Interviewer: The surface this binder covers, on a glutathione transferase from Paramuricea clavata, is mostly helices and loops, with nonpolar side chains set among charged ones. The minibinder has 71 residues, forming two helices joined by a loop.

Target: MPVYKLIYFKSRGRGEMIRLAFAAAGVKYEDCRLTREEFEELKASGIVPFDQLPILEVDGKILAKSMTICKYVARETGFAPTESFEVAKADMIVDGIDDLTDKGVQVFIEKDEETKELWVNFA

Starting binder: GDDYVDEFIDKFDDFRKKIRKKARKLLKNEVSTKTKIYVRVLAGLHFIKFYEGFKLFIKYYEKKKKKKKNQ

Predicted complex (target, then binder):
Amino acid sequence: MPVYKLIYFKSRGRGEMIRLAFAAAGVKYEDCRLTREEFEELKASGIVPFDQLPILEVDGKILAKSMTICKYVARETGFAPTESFEVAKADMIVDGIDDLTDKGVQVFIEKDEETKELWVNFA
Amino acid sequence: GDDYVDEFIDKFDDFRKKIRKKARKLLKNEVSTKTKIYVRVLAGLHFIKFYEGFKLFIKYYEKKKKKKKNQ
């Protein structure tokens, strides 16, 4: 069994679905919750691939990006599809939902350049 | 003003409902139960991102309104 350590903040945020994936699978992991100061120190050490949380440590190896982490955990814990075309169809639907949420945001930000910049920096 | 903020919130909620409806339709016709769970977990990340972005817009708009009032 790999040793899993999820590194995120205390808040639910982008770590929430990853935490839920581990819990639903009944797989043990270390839920490492950082303060803002601890994150700045970790970021300065150079091991945070995109200077963003969450990251998942797997036997000392670093994986970043919440969607990527969630897909990895799903495969390792056995609730991801394994047949190639079924995986492709699942990913197609998820990507389509991402497109829809992005379009929803665009409707709200097109009238205000400052709001558009806020979203770009957030995303 | 206040009418603009309320209208923005209503449109945002309407879009969120439409996205959930389309997601259910896509899932209904295509995939195994296991794959439905997989998709729902991953789509949950997009809905969380959407919701967190919405909270940032509200905070930003409230700051802008407050700053304008103090001028």

What kind of evidence do we have?

Designer: Every structure and every shift in binding comes from computation, with nothing measured. Each round edits the binder and is judged against the working design, the best so far.

Interviewer: How do Y38S, L42V, K49F and E52M, all in the second helix, look for binding?

Designer: Poor; predicted binding deteriorates sharply. Originally Y38 nestles among target A74, F79, A80, P81 and A90 and hydrogen-bonds to D91, while L42 meets target M67, C70, K71 and V94. K49 and E52 touch target F122. The variant has no reliable placement, but smaller residues at 38 and 42 may leave gaps.

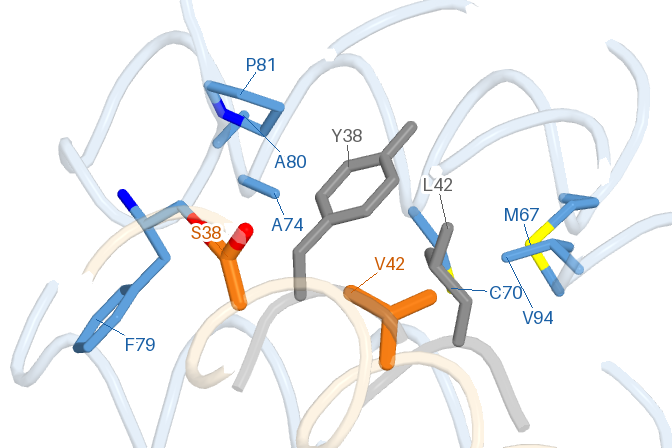
Y38S and L42V near target M67, C70, F79 and V94, with old side chains gray, new ones orange and target residues blue. Throughout, dashed lines are the polar contacts of just the one model drawn; some don't hold up in repeat predictions, and the text doesn't count them.

Interviewer: Is the Y38I, Y60P variant predicted to bind more strongly?

Designer: No, it appears to bind far more weakly, and its position is uncertain. Isoleucine cannot hydrogen-bond to target D91. Proline gives up the bond from Y60 to target E114 and may distort the second helix.

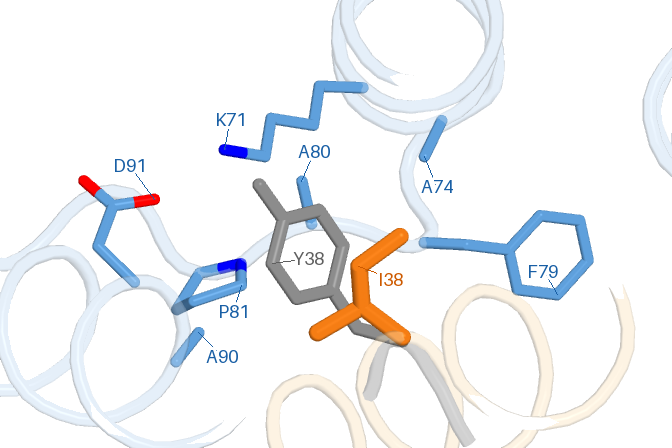
Y38I beside target F79, P81 and D91.

Interviewer: Would a variant with Y38T, L42I, I48K and F50N lose grip?

Designer: Yes, its predicted grip loosens greatly. Besides altering 38 and 42, it puts a charge where I48 lies against target G13, E16 and M17, and a polar group where F50 meets target V105. Lost nonpolar packing is plausible, though no dependable structure shows it.

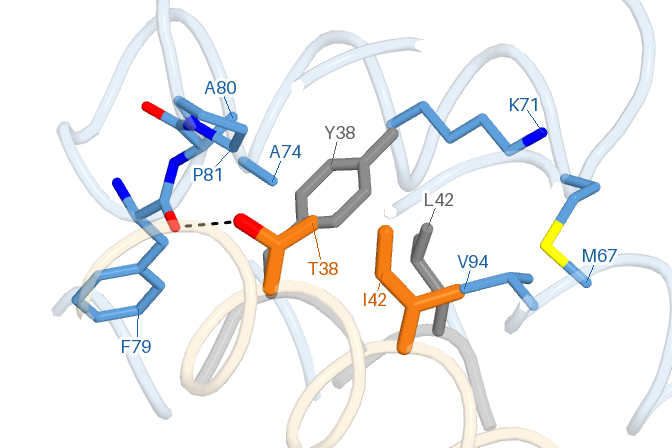
Y38T and L42I among target M67, K71, F79 and V94.

Interviewer: What's the effect of I48F alone?

Designer: Negative, by prediction. The new contacts are unresolved, but a rigid ring may fit poorly in the space beside target G13, E16 and M17.

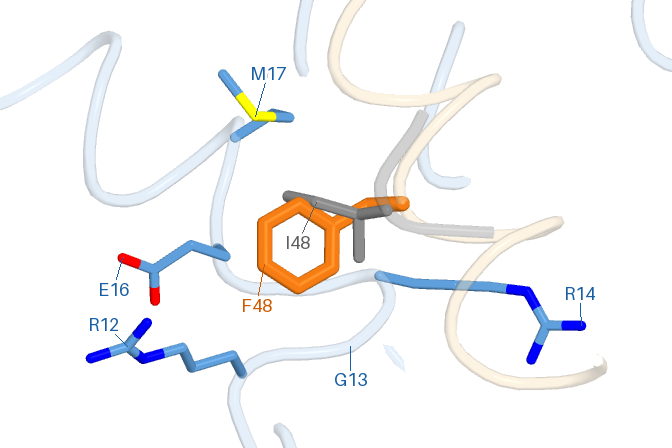
I48F next to target G13, E16 and M17.

Interviewer: Do Y38L and I48L make the binder stickier?

Designer: No, it is computed to be much less sticky, with no clear docking position. Both leucines are nonpolar, so greasiness alone seems insufficient. The tyrosine's ring and hydroxyl, the isoleucine's shape, or both may matter.

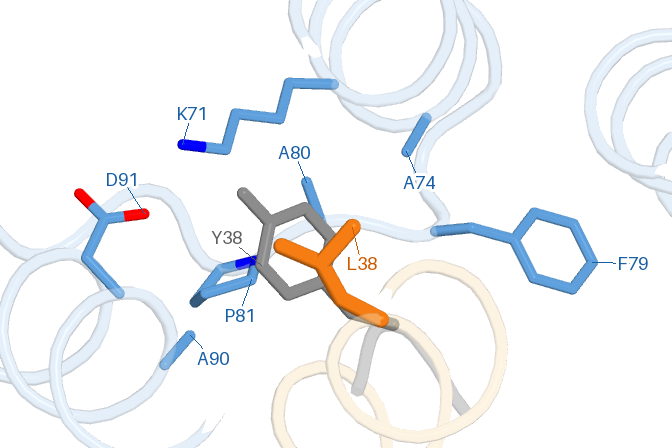
Y38L with target A74, F79, A90 and D91.

Interviewer: How do Y38G and L42V look?

Designer: Poor; expected binding falls steeply. Glycine removes the side chain that reaches target D91 and tends to loosen helices, while valine has less reach toward target M67 and C70. That is inference, since the variant cannot be placed reliably.

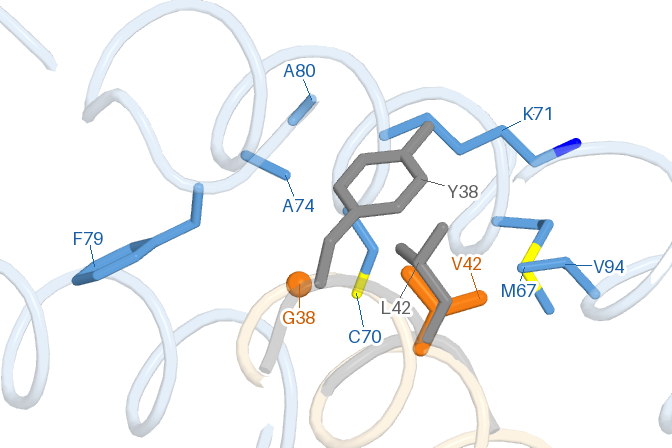
Y38G and L42V facing target M67, C70, A74 and F79.

Interviewer: With F12M, V39P, A43K and E52D, is stronger binding predicted?

Designer: No, far weaker, and the complex is unsettled. Beforehand, F12 only grazes target F108 and E52 touches target F122. V39 rests on target A90, I93 and V94, and A43 on target I97. A helix-breaking proline and a charged lysine probably suit that nonpolar strip badly.

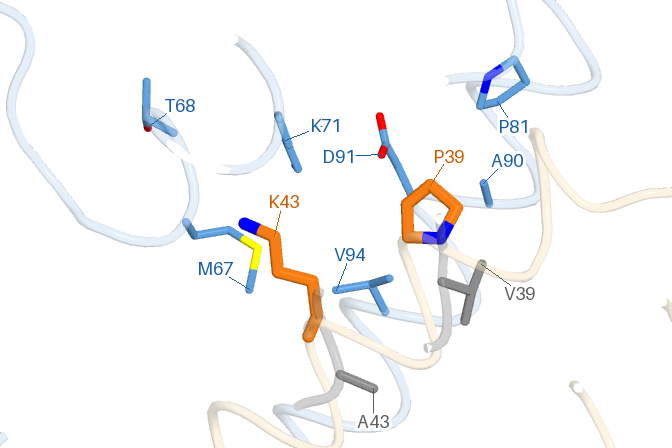
V39P and A43K laid onto the earlier design's pose, near target M67, A90 and V94.

Interviewer: Would K11L, F12Y, V31P and I37L cost the binder its grip?

Designer: No, its predicted grip tightens, and this becomes the working design. In the first helix, L11 keeps target F108 and adds K111, while Y12 still only brushes F108. In the second, L37 reaches target A24 as well as F79. The loop's P31 has no lasting contact, and neighbouring E30 loses a backbone hydrogen bond to target K89. Broader packing by the leucines may help, but no edit is isolated.

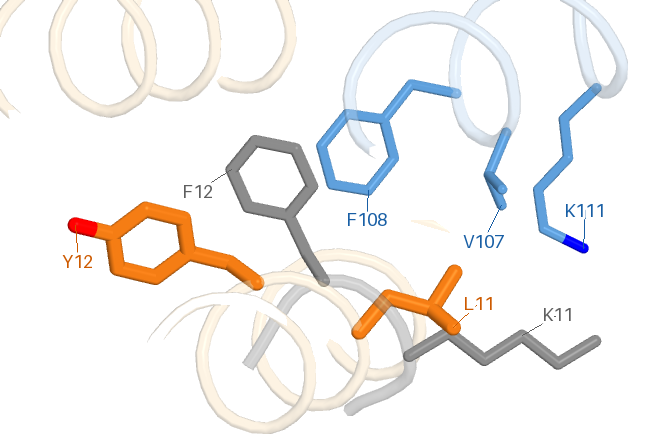
K11L and F12Y beside target V107, F108 and K111.

Interviewer: What does H46V do?

Designer: Positive, in the prediction, so it is kept. The histidine, midway along the second helix, touches target M67 and hydrogen-bonds to D98. Valine instead sits against target I97, D98 and T101. A compact nonpolar fit seems worth more here than that hydrogen bond.

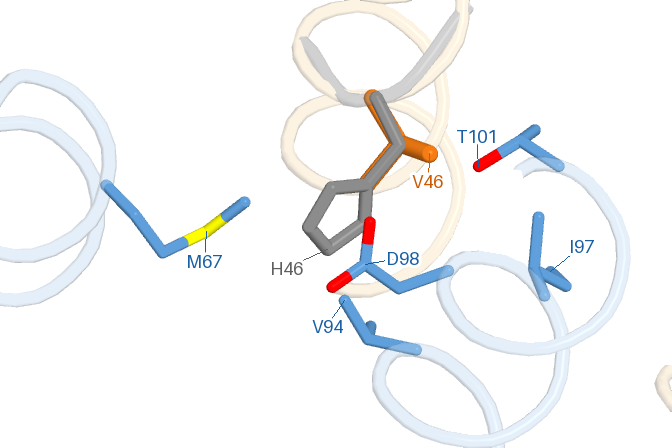
H46V among target M67, I97, D98 and T101.

Interviewer: Do F15I and K66E make it stickier?

Designer: Yes, stickier as modelled, and both carry forward. In the first helix, I15 retains target G104 and V107 and adds F108, although binder F50 loses its own contact with F108. Position 66 has no settled contact either way. That makes the branched isoleucine the likelier contributor, without proving it.

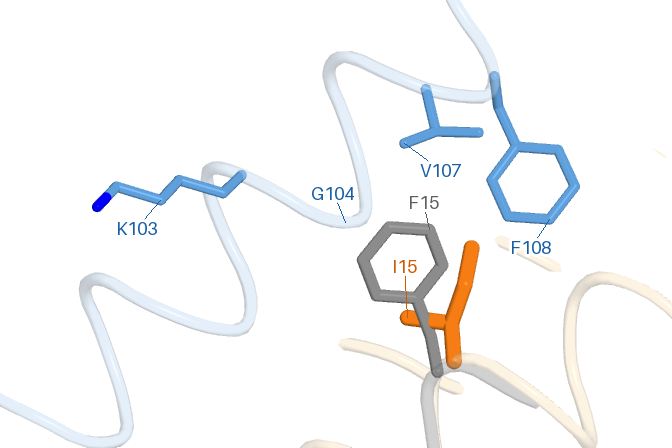
F15I against target G104, V107 and F108.

Interviewer: How do E52Q and L56Y look for binding?

Designer: Poor; computed binding deteriorates. The salt bridge from E52 to target R14 becomes a hydrogen bond, while Y56 adds target L118 to its contact with F122. The extra packing may not repay the lost charge pairing.

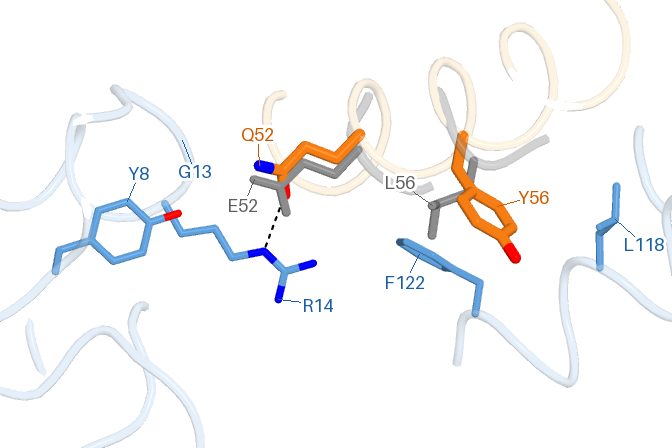
E52Q and L56Y near target R14, L118 and F122.

Interviewer: Is the V41M, G44E variant predicted to bind more strongly?

Designer: No, it appears comparable, so the working design stands. M41 adds target C70 to M17 and F79, and E44 leans on target M17, which glycine hardly reaches. Meanwhile L37 loses target F79 and Y60 its hydrogen bond to target E114, so gains and losses may cancel.

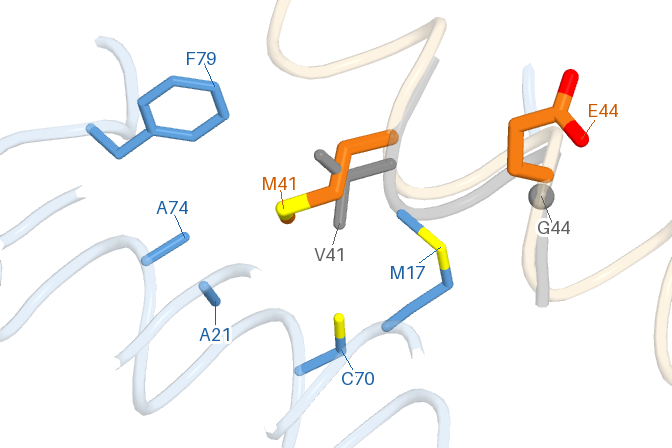
V41M and G44E beside target M17, C70 and F79.

Interviewer: If the G53A, L56K variant were made, would it lose grip?

Designer: Yes, its grip is expected to loosen greatly. The local contacts explain little: position 53 still skims target F122, and K56 rests on it as leucine does. Farther away, L11 and I15 lose target V107, so the added methyl or charge may shift how the binder sits.

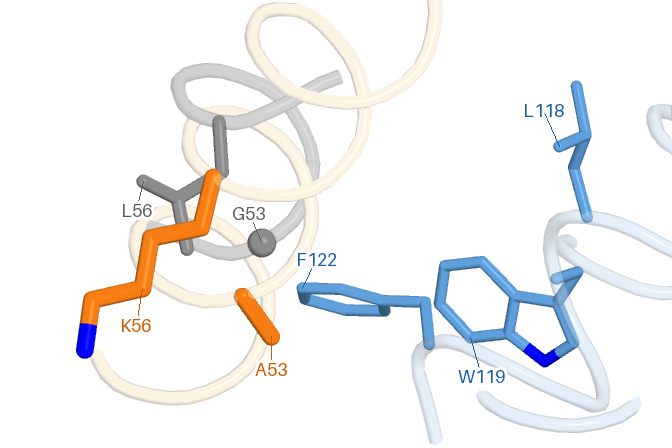
L56K and G53A near target L118, W119 and F122.

Interviewer: What's the effect of L37A, I48L, F50R and L56F?

Designer: Negative, strongly so in the prediction. F50 lies on target T101, G104, V105 and W119, and arginine abandons most of that for salt bridges with target D98 and D102. A37 scarcely reaches target F79, L48 trades target G13 for E16, and F56 stays on target F122. The new charge pairs apparently cannot offset the disturbed packing.

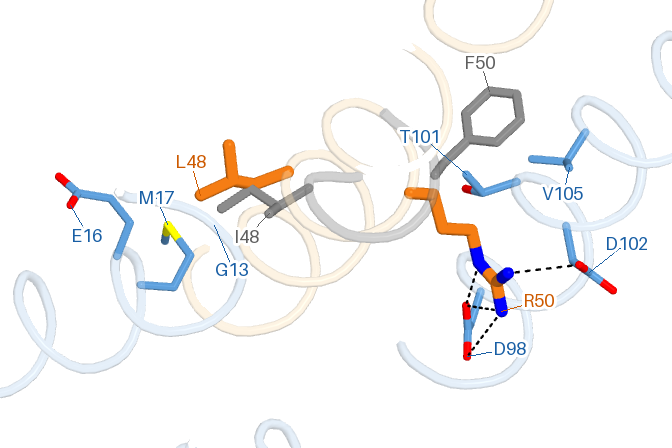
F50R and I48L with target E16, M17, D98, D102 and V105.

Interviewer: Does L42Y make the binder stickier?

Designer: No, much less sticky by prediction, with no trustworthy bound structure. Leucine fits between target M67, C70, K71 and V94, a pocket that probably cannot accommodate tyrosine's larger ring and hydroxyl.

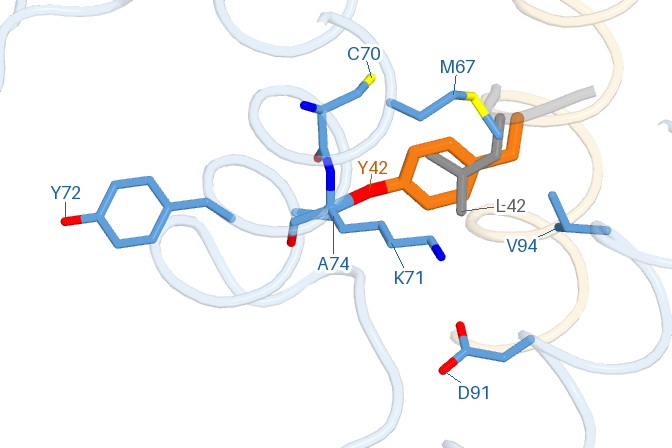
L42Y among target M67, C70, K71 and V94.

Interviewer: How does D13Y look?

Designer: Unremarkable, with predicted binding essentially unchanged, so it is not kept. Neither residue at this first-helix position steadily touches the target, so the ring presumably has nothing to grip.

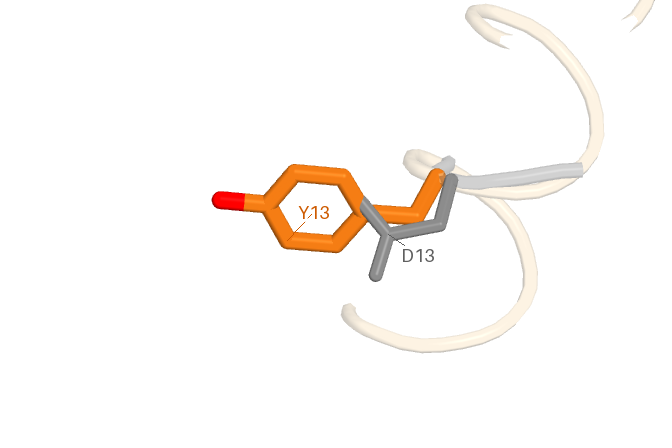
D13Y on the binder, with no target residue close enough to draw.

Interviewer: Is the F8Q, V41M variant predicted to bind more strongly?

Designer: Yes, it appears to, and it becomes the working design. Position 8 moves from target K111 to F108. M41 keeps target M17 and exchanges F79 for A21, C70 and A74, as a long, flexible side chain can. Binder K18 also gains a hydrogen bond to the backbone of target W119. Since V41M brings no predicted gain alongside G44E, it cannot take sole credit.

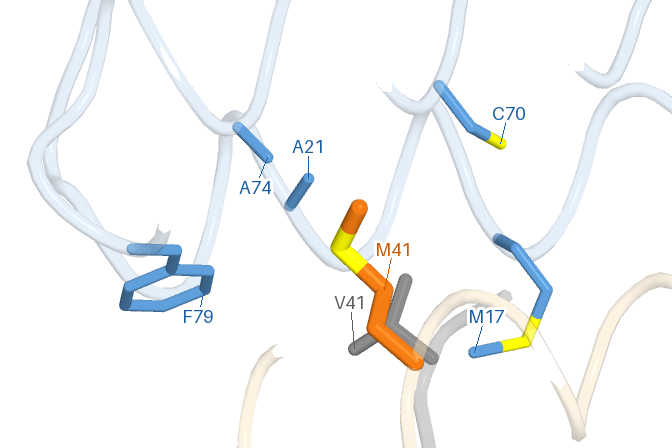
V41M among target M17, A21, C70 and A74.

Interviewer: Would K25R and V39T loosen its grip?

Designer: No, its modelled grip stays about the same, and neither is kept. Position 25 makes no lasting contact. Threonine, similar in shape to valine, keeps target A90 and swaps V94 for I93. Y38 loses its hydrogen bond to target D91, suggesting that this bond is not indispensable.

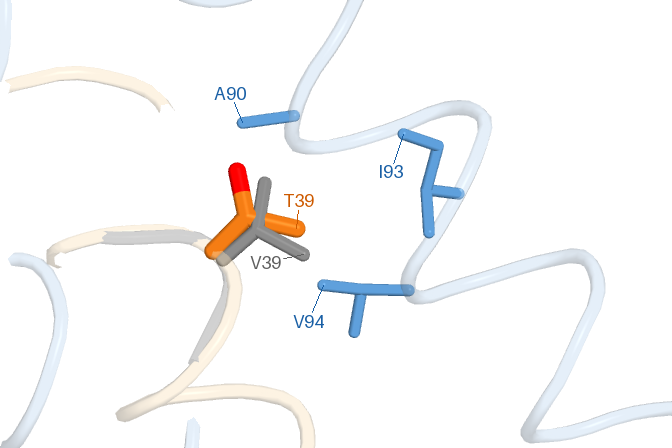
V39T beside target A90, I93 and V94.

Interviewer: Which design comes out best overall?

Designer: The one carrying F8Q, K11L, F12Y, F15I, V31P, I37L, V41M, H46V and K66E. It is predicted to bind far better than the start, with a confidently modelled interface.

Final binder: GDDYVDEQIDLYDDIRKKIRKKARKLLKNEPSTKTKLYVRMLAGLVFIKFYEGFKLFIKYYEKKKEKKKNQ

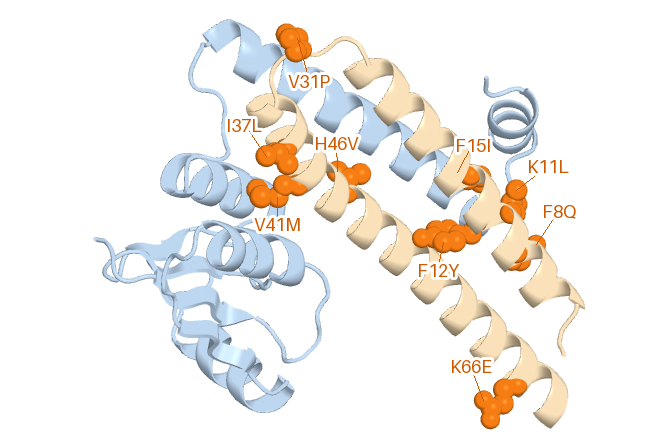
The whole final complex, with the target pale blue, the binder pale orange and side chains that differ from the start as orange spheres.

Interviewer: So what does this target want from a binder?

Designer: The predictions favor a second helix with a closely fitted, mostly nonpolar face. Single edits give the clearest evidence: leucine over tyrosine at 42, by target M67 and C70; valine over histidine at 46, by target I97 and T101; and isoleucine over phenylalanine at 48, by target G13 and M17.

Combined edits support tyrosine at 38 near target P81, methionine at 41 toward target A21 and C70, phenylalanine at 50 on target V105, and glutamate at 52 opposite target R14. On the first helix, they favor aliphatic residues at 11 and 15 around target F108.

The predictions argue against replacing Y38, though it is never changed alone, and against prolines in the second helix, rings in the snug sites at 42 and 48, and trading nonpolar packing for charge.